# Point mutations in a minibinder against a Pseudomonas OmpA-like domain

The target is an OmpA-like domain-containing protein from Pseudomonas.

Target sequence: MAGAVVGTLICYAQDGDQDGDGVFDRRDRCPDTPPNTPVRHNGCPLPTYPDQAPEPAVEAAEPVRVELDVKFDYDKSVVKEESKADIKAVADFMSQYPQTTTTVEGHTDSNGSDAYNQGLSERRANAVRDVLVNQYGVAGDRVSSVGYGESRPVADNNTDEGRAVNRRVEASVEAQPAP

Starting binder sequence: QYSFYDIFKGKSKEEAKKLAKEMFEEYKKKGEYAMAMNLAGYMEDNYGIDDFDYEPYKPYVLQ

Predicted structure:
């Protein structure tokens, strides 16, 4: 029984040489090989190594990001001093990546009317934006603010603990480092 | 309804305060307590004006 052809078996041919590589066409498995190219016995090009190793392709760096989640006390829009460090980290990231922009998103728990909570969420977002812009020097046109009122909970509004999580401002900034 | 930013842009602090007092009284008259409280918050945040006593209206809004 004829054995299986294994991998890169090289066949020899002496008939016709269509591409001028020294292997005749009827037995040439790679008839399109340019002339004067070193080949295996089957007419296929040998692997070539450049005289100088090609520079490795620069691998694209993964994006980097920073996220912000600032908590607020019930019915307050005051940025607590303990939150300032997290806000500064966002400002420093945006200074390092000057092309970035962000939207600061304000949220409330479900206590209170929809109309009131829309305004409160806007004030919370604006308070964080003001810290970024006025205290830490981020250009104002790089920071937008928006309030969502109570419409985007992330925790259970039926518990005190869940409501405290929902009383928040979120932001996210993502940048692509240079290759 | 127009945003407070649109209503108050271009006004001095004193013009804004005068207009806000009129608006606050109108909200109270109409029973629009959520808007009265939002106006008070806006004036404190943007002008440092805390003259608007909304504590009596919290039970209508924050229950």
């Amino acid at each position: 029984m004829a054995g299986a052809v294994v991998g890169t078996l090289i066949c020899y041919a002496q008939d016709g040489d269509q591409d001028g590589d020294g292997v005749f066409d009827r037995r040439d498995r790679c008839p399109d090989t340019p002339p004067n190219t070193p080949v295996r016995h089957n007419g296929c090009p040998l692997p070539t190594y450049p005289d100088q190793a090609p520079e490795p392709a620069v691998e694209a760096a993964e994006p980097v990001r920073v996220e912000l989640d600032v908590k607020f006390d019930y019915d307050k829009s005051v940025v607590k001093e303990e939150s300032k460090a997290d806000i500064k980290a966002v400002a420093d990231f945006m200074s390092q990546y000057p092309q970035t922009t962000t939207t600061v998103e304000g949220h409330t728990d479900s206590n209170g009317s929809d109309a009131y909570n829309q305004g409160l969420s806007e004030r919370r977002a604006n308070a964080v934006r003001d810290v970024l812009v006025n205290q830490y020097g981020v250009a104002g046109d790089r920071v937008s603010s928006v309030g969502y009122g109570e419409s985007r909970p992330v925790a259970d509004n039926n518990t005190d603990e869940g409501r405290a999580v929902n009383r928040r401002v979120e932001a996210s900034v993502e940048a692509q480092p240079a290759p | 309804q127009y945003s407070f930013y649109d209503i108050f842009k271009g006004k001095s602090k004193e013009e804004a305060k005068k207009l806000a007092k009129e608006m606050f009284e109108e909200y109270k008259k109409k029973g629009e307590y959520a808007m009265a409280m939002n106006l008070a918050g806006y004036m404190e945040d943007n002008y440092g004006i805390d003259d608007f006593d909304y504590e009596p209206y919290k039970p209508y809004v924050l229950q």

All structures and binding changes here come from a computational model that judges predicted interfaces, and none is measured.

## Mutant 1: L62Y

Once L62Y is in the sequence, predicted affinity is higher. In the starting binder, Leu62 sits in a loop by the C-terminus and rests against the target's Tyr116. Tyrosine in its place donates a hydrogen bond to the target's Asp75, which a purely hydrocarbon side chain cannot do.

The binder's Phe4 and Tyr5 also come into contact with the target's Arg123 and Asp130, respectively, and the binder's Asn38 trades a hydrogen bond to the backbone of Ala115 for one to that of Leu120. The gain may therefore reflect both the new polar contact and a different seating of the binder. This mutant becomes the incumbent, the design that later mutations build on and are compared with.

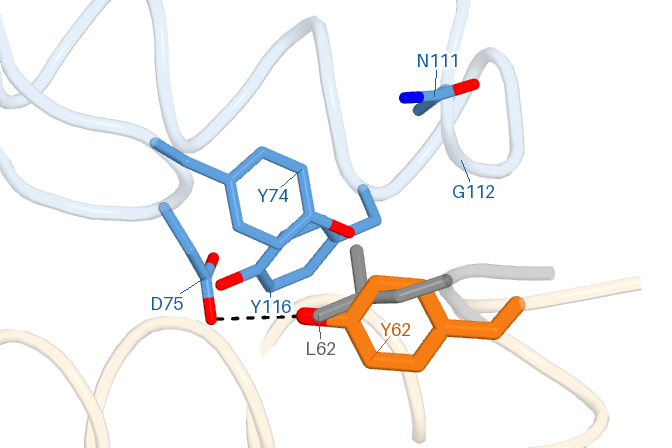
L62Y, with the old side chain in gray, the new one in orange, and the target's Tyr74, Asp75, Asn111, Gly112 and Tyr116 in blue. In every panel, a dashed line is a polar contact in that particular model; the text goes by what most predictions agree on, which may be fewer bonds.

## Mutant 2: Y5R

The predicted affinity class for Y5R is severely compromised. Tyr5, in the binder's first helix, lies against the target's Asn126 and Asp130. Arginine might seem a natural partner for that aspartate, but it ends up near the target's Arg129, positive charge beside positive charge.

The binder also loses the contact of its Phe4 with Arg123 and the salt bridge from its Glu44 to the target's Lys76. Losing the ring's packing is a likely cause, with repulsion adding to the cost. The incumbent keeps Tyr5.

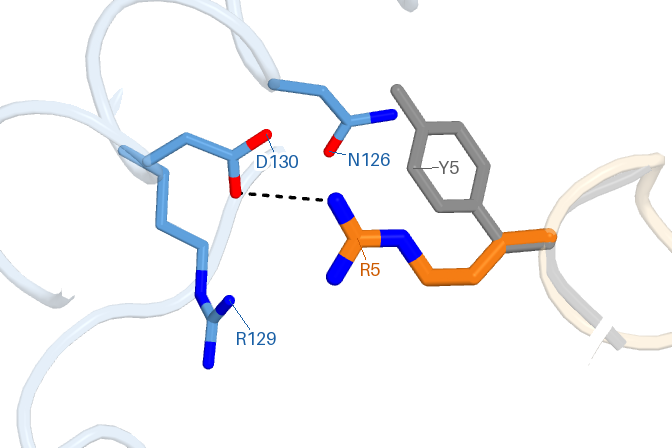
Y5R near the target's Asn126, Arg129 and Asp130, with the old binder laid onto the new pose.

## Mutant 3: D45F

Should D45F be made, recognition of the target is expected to deteriorate. Asp45, in the binder's third helix, forms salt bridges with the target's Lys76 and Arg123, hydrogen-bonds to the side chain and backbone of Ser77, and touches Val78. A small carboxylate is well suited to this cluster of positive charges and hydrogen-bond donors.

Phenylalanine can make none of those polar bonds. The binder shifts, and the ring settles against the target's Asn126 and Ala127. New bonds from the binder's Tyr54 and Lys58 to the target's Asp75 apparently do not make up the loss, and the mutation is dropped.

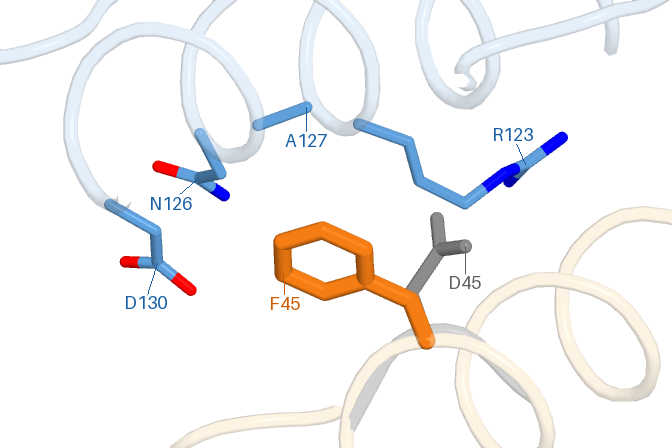
D45F with the target's Arg123, Asn126, Ala127 and Asp130, the old binder laid onto the new pose.

## Mutant 4: Y62V

Computationally, the binder carrying Y62V binds much less favorably than the incumbent. Valine is short, branched and nonpolar, so it cannot reproduce the hydrogen bond from Tyr62 to the target's Asp75. The model no longer places the binder with any certainty, leaving no new contacts to interpret. Reduced reach is a plausible explanation, and Tyr62 stays.

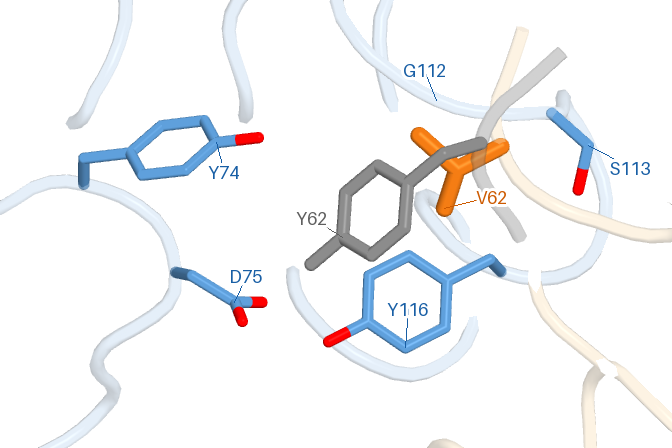
Y62V beside the target's Tyr74, Asp75, Gly112, Ser113 and Tyr116.

## Mutant 5: Y62H

With Y62H in the sequence, predicted affinity is far lower. Histidine keeps an aromatic ring and the ability to hydrogen-bond, but it is shorter than tyrosine. It bonds to the target's Tyr74 and leans on Tyr116, while the link to Asp75 disappears. In this binder, at least, the substitute contacts seem a poor exchange, and the incumbent is unchanged.

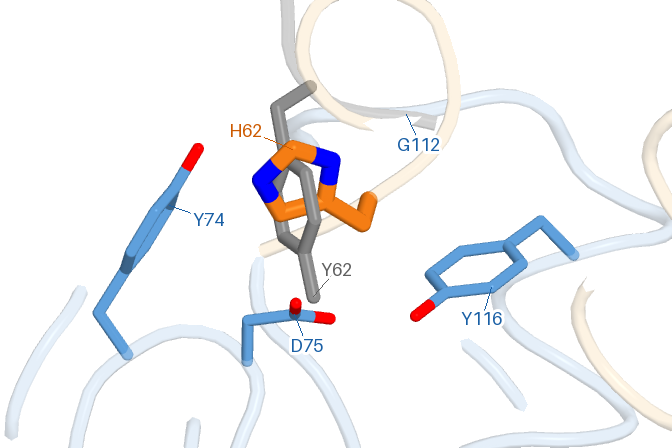
Y62H among the target's Tyr74, Asp75, Gly112 and Tyr116, with the old binder laid onto the new pose.

## Mutant 6: P56K

For P56K, the computed affinity class is improved. Position 56 lies in the binder's fourth helix, and neither proline nor lysine makes a lasting contact with the target. The differences appear nearby: the binder's Tyr54 gains a hydrogen bond to the target's Asp75, and Tyr62 now nestles against Asn111 and Gly112.

Proline restricts the backbone and lacks the amide hydrogen used in helical bonding, so replacing it may let this segment present its tyrosines better. The mutant, carrying L62Y and P56K, becomes the incumbent.

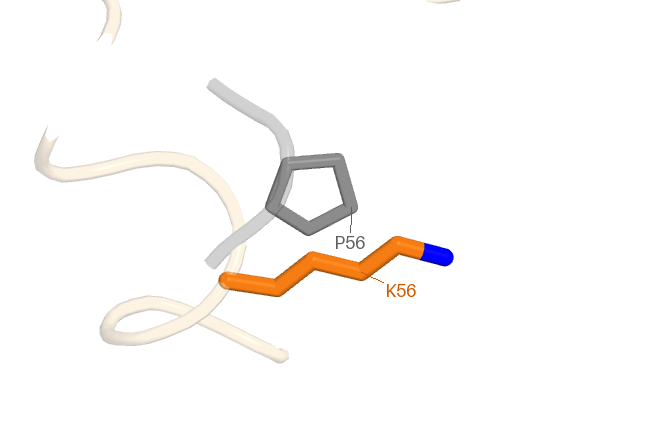
P56K, with no target residue close enough to be drawn.

## Mutant 7: Y5A

If Y5A is made, modelled recognition of the target deteriorates sharply. In the incumbent, Tyr5 hydrogen-bonds to the target's Asp130 and Asn134 and also lies against Asp130. Alanine removes both ring and hydroxyl, and no reliable binding arrangement emerges.

Because alanine adds no charge, this result suggests that the trouble with arginine goes beyond repulsion: tyrosine itself seems to supply something important. Tyr5 is retained.

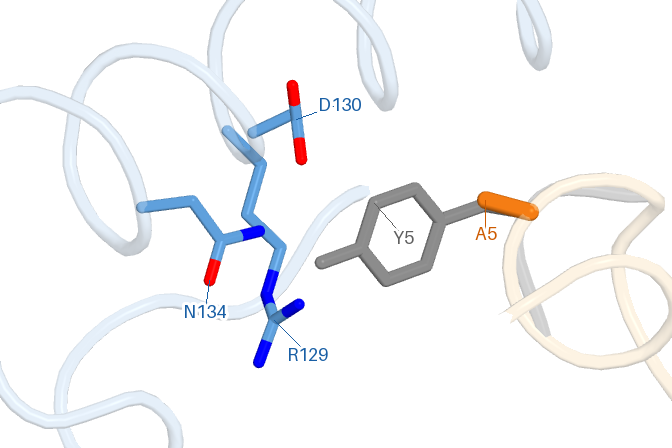
Y5A with the target's Arg129, Asp130 and Asn134, the mutant laid onto the earlier design's pose.

## Mutant 8: D51E

In the computation, the binder carrying D51E binds comparably to the incumbent. The mutation lengthens a side chain in a binder loop by one methylene while keeping its negative charge, and neither version steadily touches the target.

The bond from the binder's Tyr54 to Asp75 and the contact of Tyr62 with Asn111 both lapse without an evident penalty, a reason not to give those contacts all the credit for P56K. The incumbent keeps Asp51.

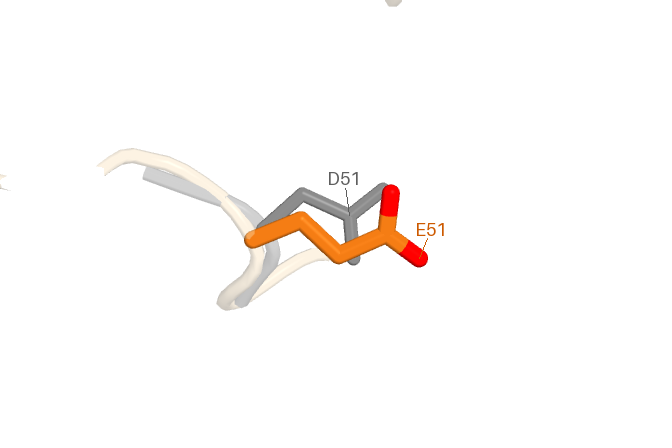
D51E, with no target residue near enough to appear.

## Mutant 9: Y62L

Once Y62L restores the starting residue, with Lys56 still present, expected affinity is much lower. Tyr62 bonds to the target's Asp75 and contacts Asn111 and Gly112, whereas leucine falls back onto Tyr116.

The binder's Phe4 and Tyr5 lose their contacts with Arg123 and Asp130, and its Asn38 returns from the backbone of Leu120 to that of Ala115. This reverses the changes seen with L62Y, supporting the idea that tyrosine helps seat the whole binder in this background. The incumbent stands.

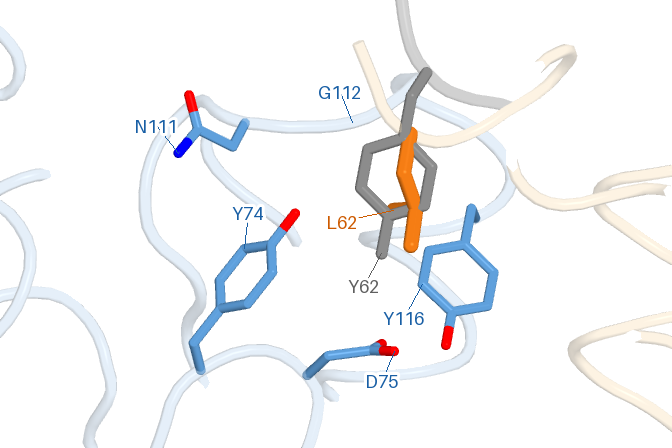
Y62L next to the target's Tyr74, Asp75, Asn111, Gly112 and Tyr116.

## Mutant 10: A34L

The affinity class computed for A34L is heavily compromised. Ala34, in the binder's third helix, fits against the target's Ala115 and Tyr116. Leucine offers more hydrophobic surface, but that helps only where there is room for it. The model finds no trustworthy placement for this mutant, which suggests that the helices approach too closely here for the extra bulk. Ala34 remains.

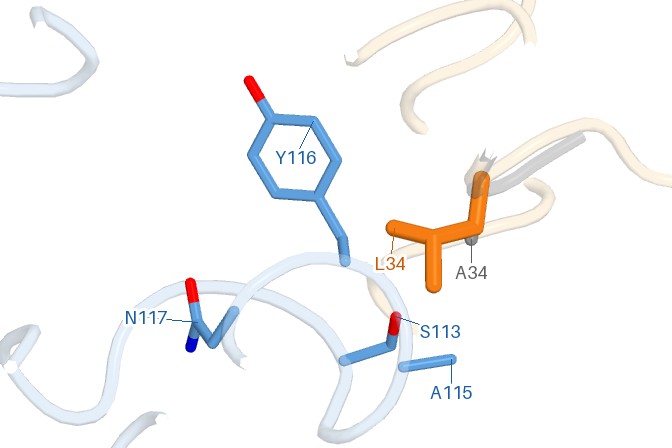
A34L with the target's Ser113, Ala115, Tyr116 and Asn117, the mutant laid onto the earlier design's pose.

## Mutant 11: K9Y

Should K9Y be made, recognition of the target is predicted to improve. Position 9 is in the loop after the binder's first helix. Neither lysine nor tyrosine holds a steady contact with the target, so the contacts do not explain the gain. The ring could stabilize the binder near Phe4 and Tyr5, but that is conjecture. K9Y joins L62Y and P56K in the incumbent.

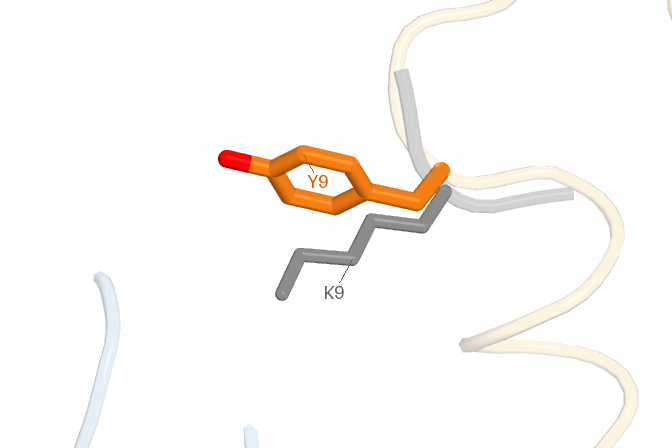
K9Y, with no target residue within drawing distance.

## Mutant 12: D45Y

Computationally, the D45Y binder compares very unfavorably with the incumbent. Like phenylalanine, tyrosine gives up the salt bridges to the target's Lys76 and Arg123 and the hydrogen bonds to Ser77. It lies against Asn126 and Ala127 instead, bonding to the Asn126 backbone and to Asp130.

Meanwhile, the binder's Tyr5 loses its own hold on Asn126 and Ala127, and Phe4 leaves Arg123. Both aromatic replacements thus appear to abandon a well-matched charged site for a patch that the first helix already serves. Asp45 is kept.

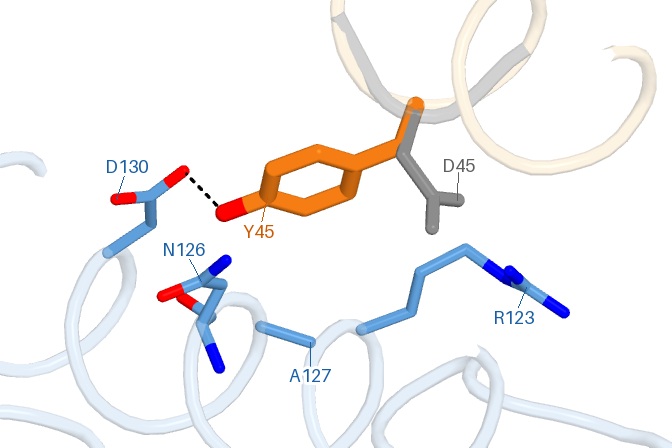
D45Y near the target's Arg123, Asn126, Ala127 and Asp130, with the old binder laid onto the new pose.

## Mutant 13: N38M

With N38M in place, modelled affinity is far lower. Asn38, in the binder's third helix, sits against the target's Tyr116 and Gly119 and hydrogen-bonds to Arg123 and to the backbone at Tyr116 and Leu120. Its compact amide can both donate and accept hydrogen bonds, which suits a close approach to a helix.

Methionine is longer and cannot replace that side-chain bonding. The binder's position becomes uncertain, probably through lost bonds, crowding or both. The incumbent keeps Asn38.

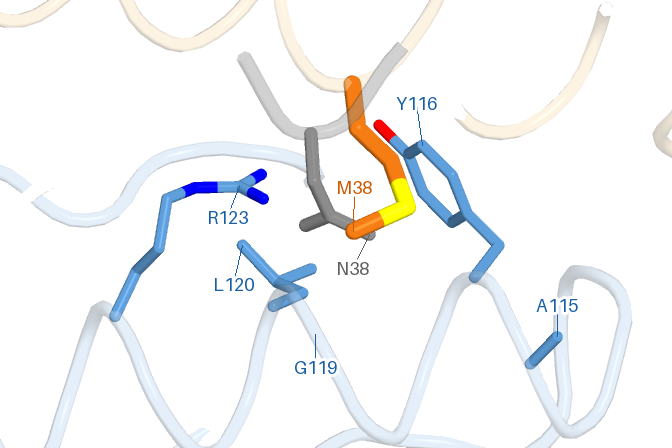
N38M alongside the target's Ala115, Tyr116, Gly119, Leu120 and Arg123.

## Mutant 14: Y62L with Tyr9 present

The predicted affinity class for Y62L is now essentially unaltered. In the incumbent, Tyr62 touches the target's Tyr74, Asp75, Asn111, Gly112 and Tyr116 and hydrogen-bonds to Asp75. Leucine retains only the contact with Tyr116.

This time, however, the contacts elsewhere survive. The only sequence difference from mutant 9 is K9Y, so Tyr9 may let the binder stay seated without help from Tyr62. With no gain from the swap, the incumbent is retained.

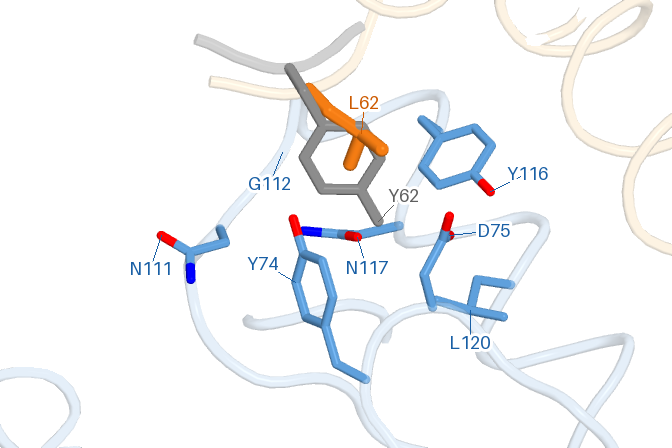
Y62L with the target's Tyr74, Asp75, Asn111, Gly112, Tyr116, Asn117 and Leu120.

## Mutant 15: Y62H with Tyr9 and Lys56 present

Should Y62H be made in this background, predicted recognition continues much as before. Histidine touches only the target's Gly112, giving up the bond to Asp75 and the rest of tyrosine's packing. The same mutation is very costly in mutant 5, before P56K and K9Y, so the rest of the binder seems to have become less dependent on this position. Tyr62 stays in the incumbent.

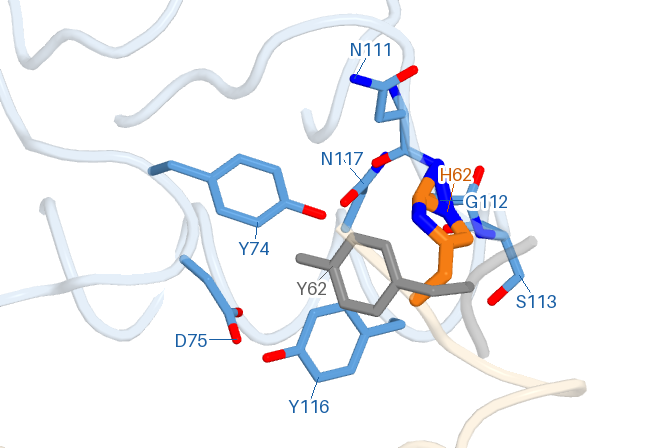
Y62H with the target's Tyr74, Asp75, Asn111, Gly112, Ser113, Tyr116 and Asn117.

## The final design

The best design overall is mutant 11, which carries K9Y, P56K and L62Y. It is predicted to bind far better than the starting binder, and its interface is modelled with confidence.

Final binder sequence: QYSFYDIFYGKSKEEAKKLAKEMFEEYKKKGEYAMAMNLAGYMEDNYGIDDFDYEKYKPYVYQ

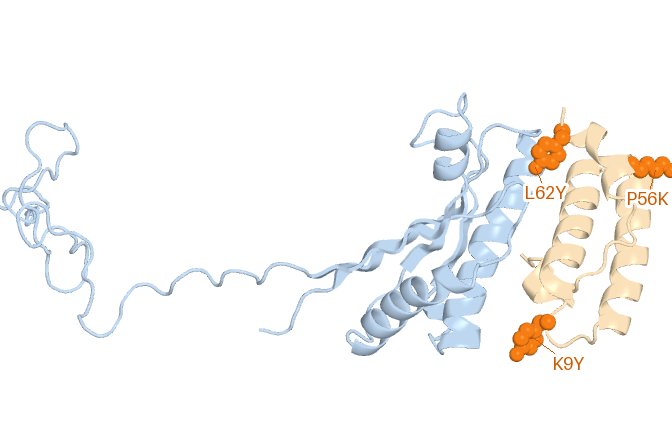
The whole final complex, with the target in pale blue, the binder in pale orange and the side chains that differ from the start as orange spheres.

## What this target wants from a binder

The predictions favor a binder whose third helix fits closely against the target's helical surface from Ala115 to Arg123. That calls for a small residue at binder position 34, a compact hydrogen-bonding amide at 38, and a carboxylate at 45 facing the target's Lys76, Ser77 and Arg123. In the first helix, they favor tyrosine at 5, beside the target's Asn126, Ala127 and Asp130. The binder's Phe4, Met37, Glu44, Tyr54 and Val61 add contacts, though no mutation tests them.

At binder position 62, tyrosine reaching the target's Asp75 is the most dependable choice, although leucine and histidine do about as well once Tyr9 and Lys56 are both present. Those two residues are favored without touching the target, so positions outside the interface deserve attention too.

The predictions argue against extra bulk at 34, a long nonpolar side chain at 38, aromatic rings at 45, and valine at 62 in the one background tested. At position 5, they disfavor both trimming the ring away and bringing a positive charge near the target's Arg129.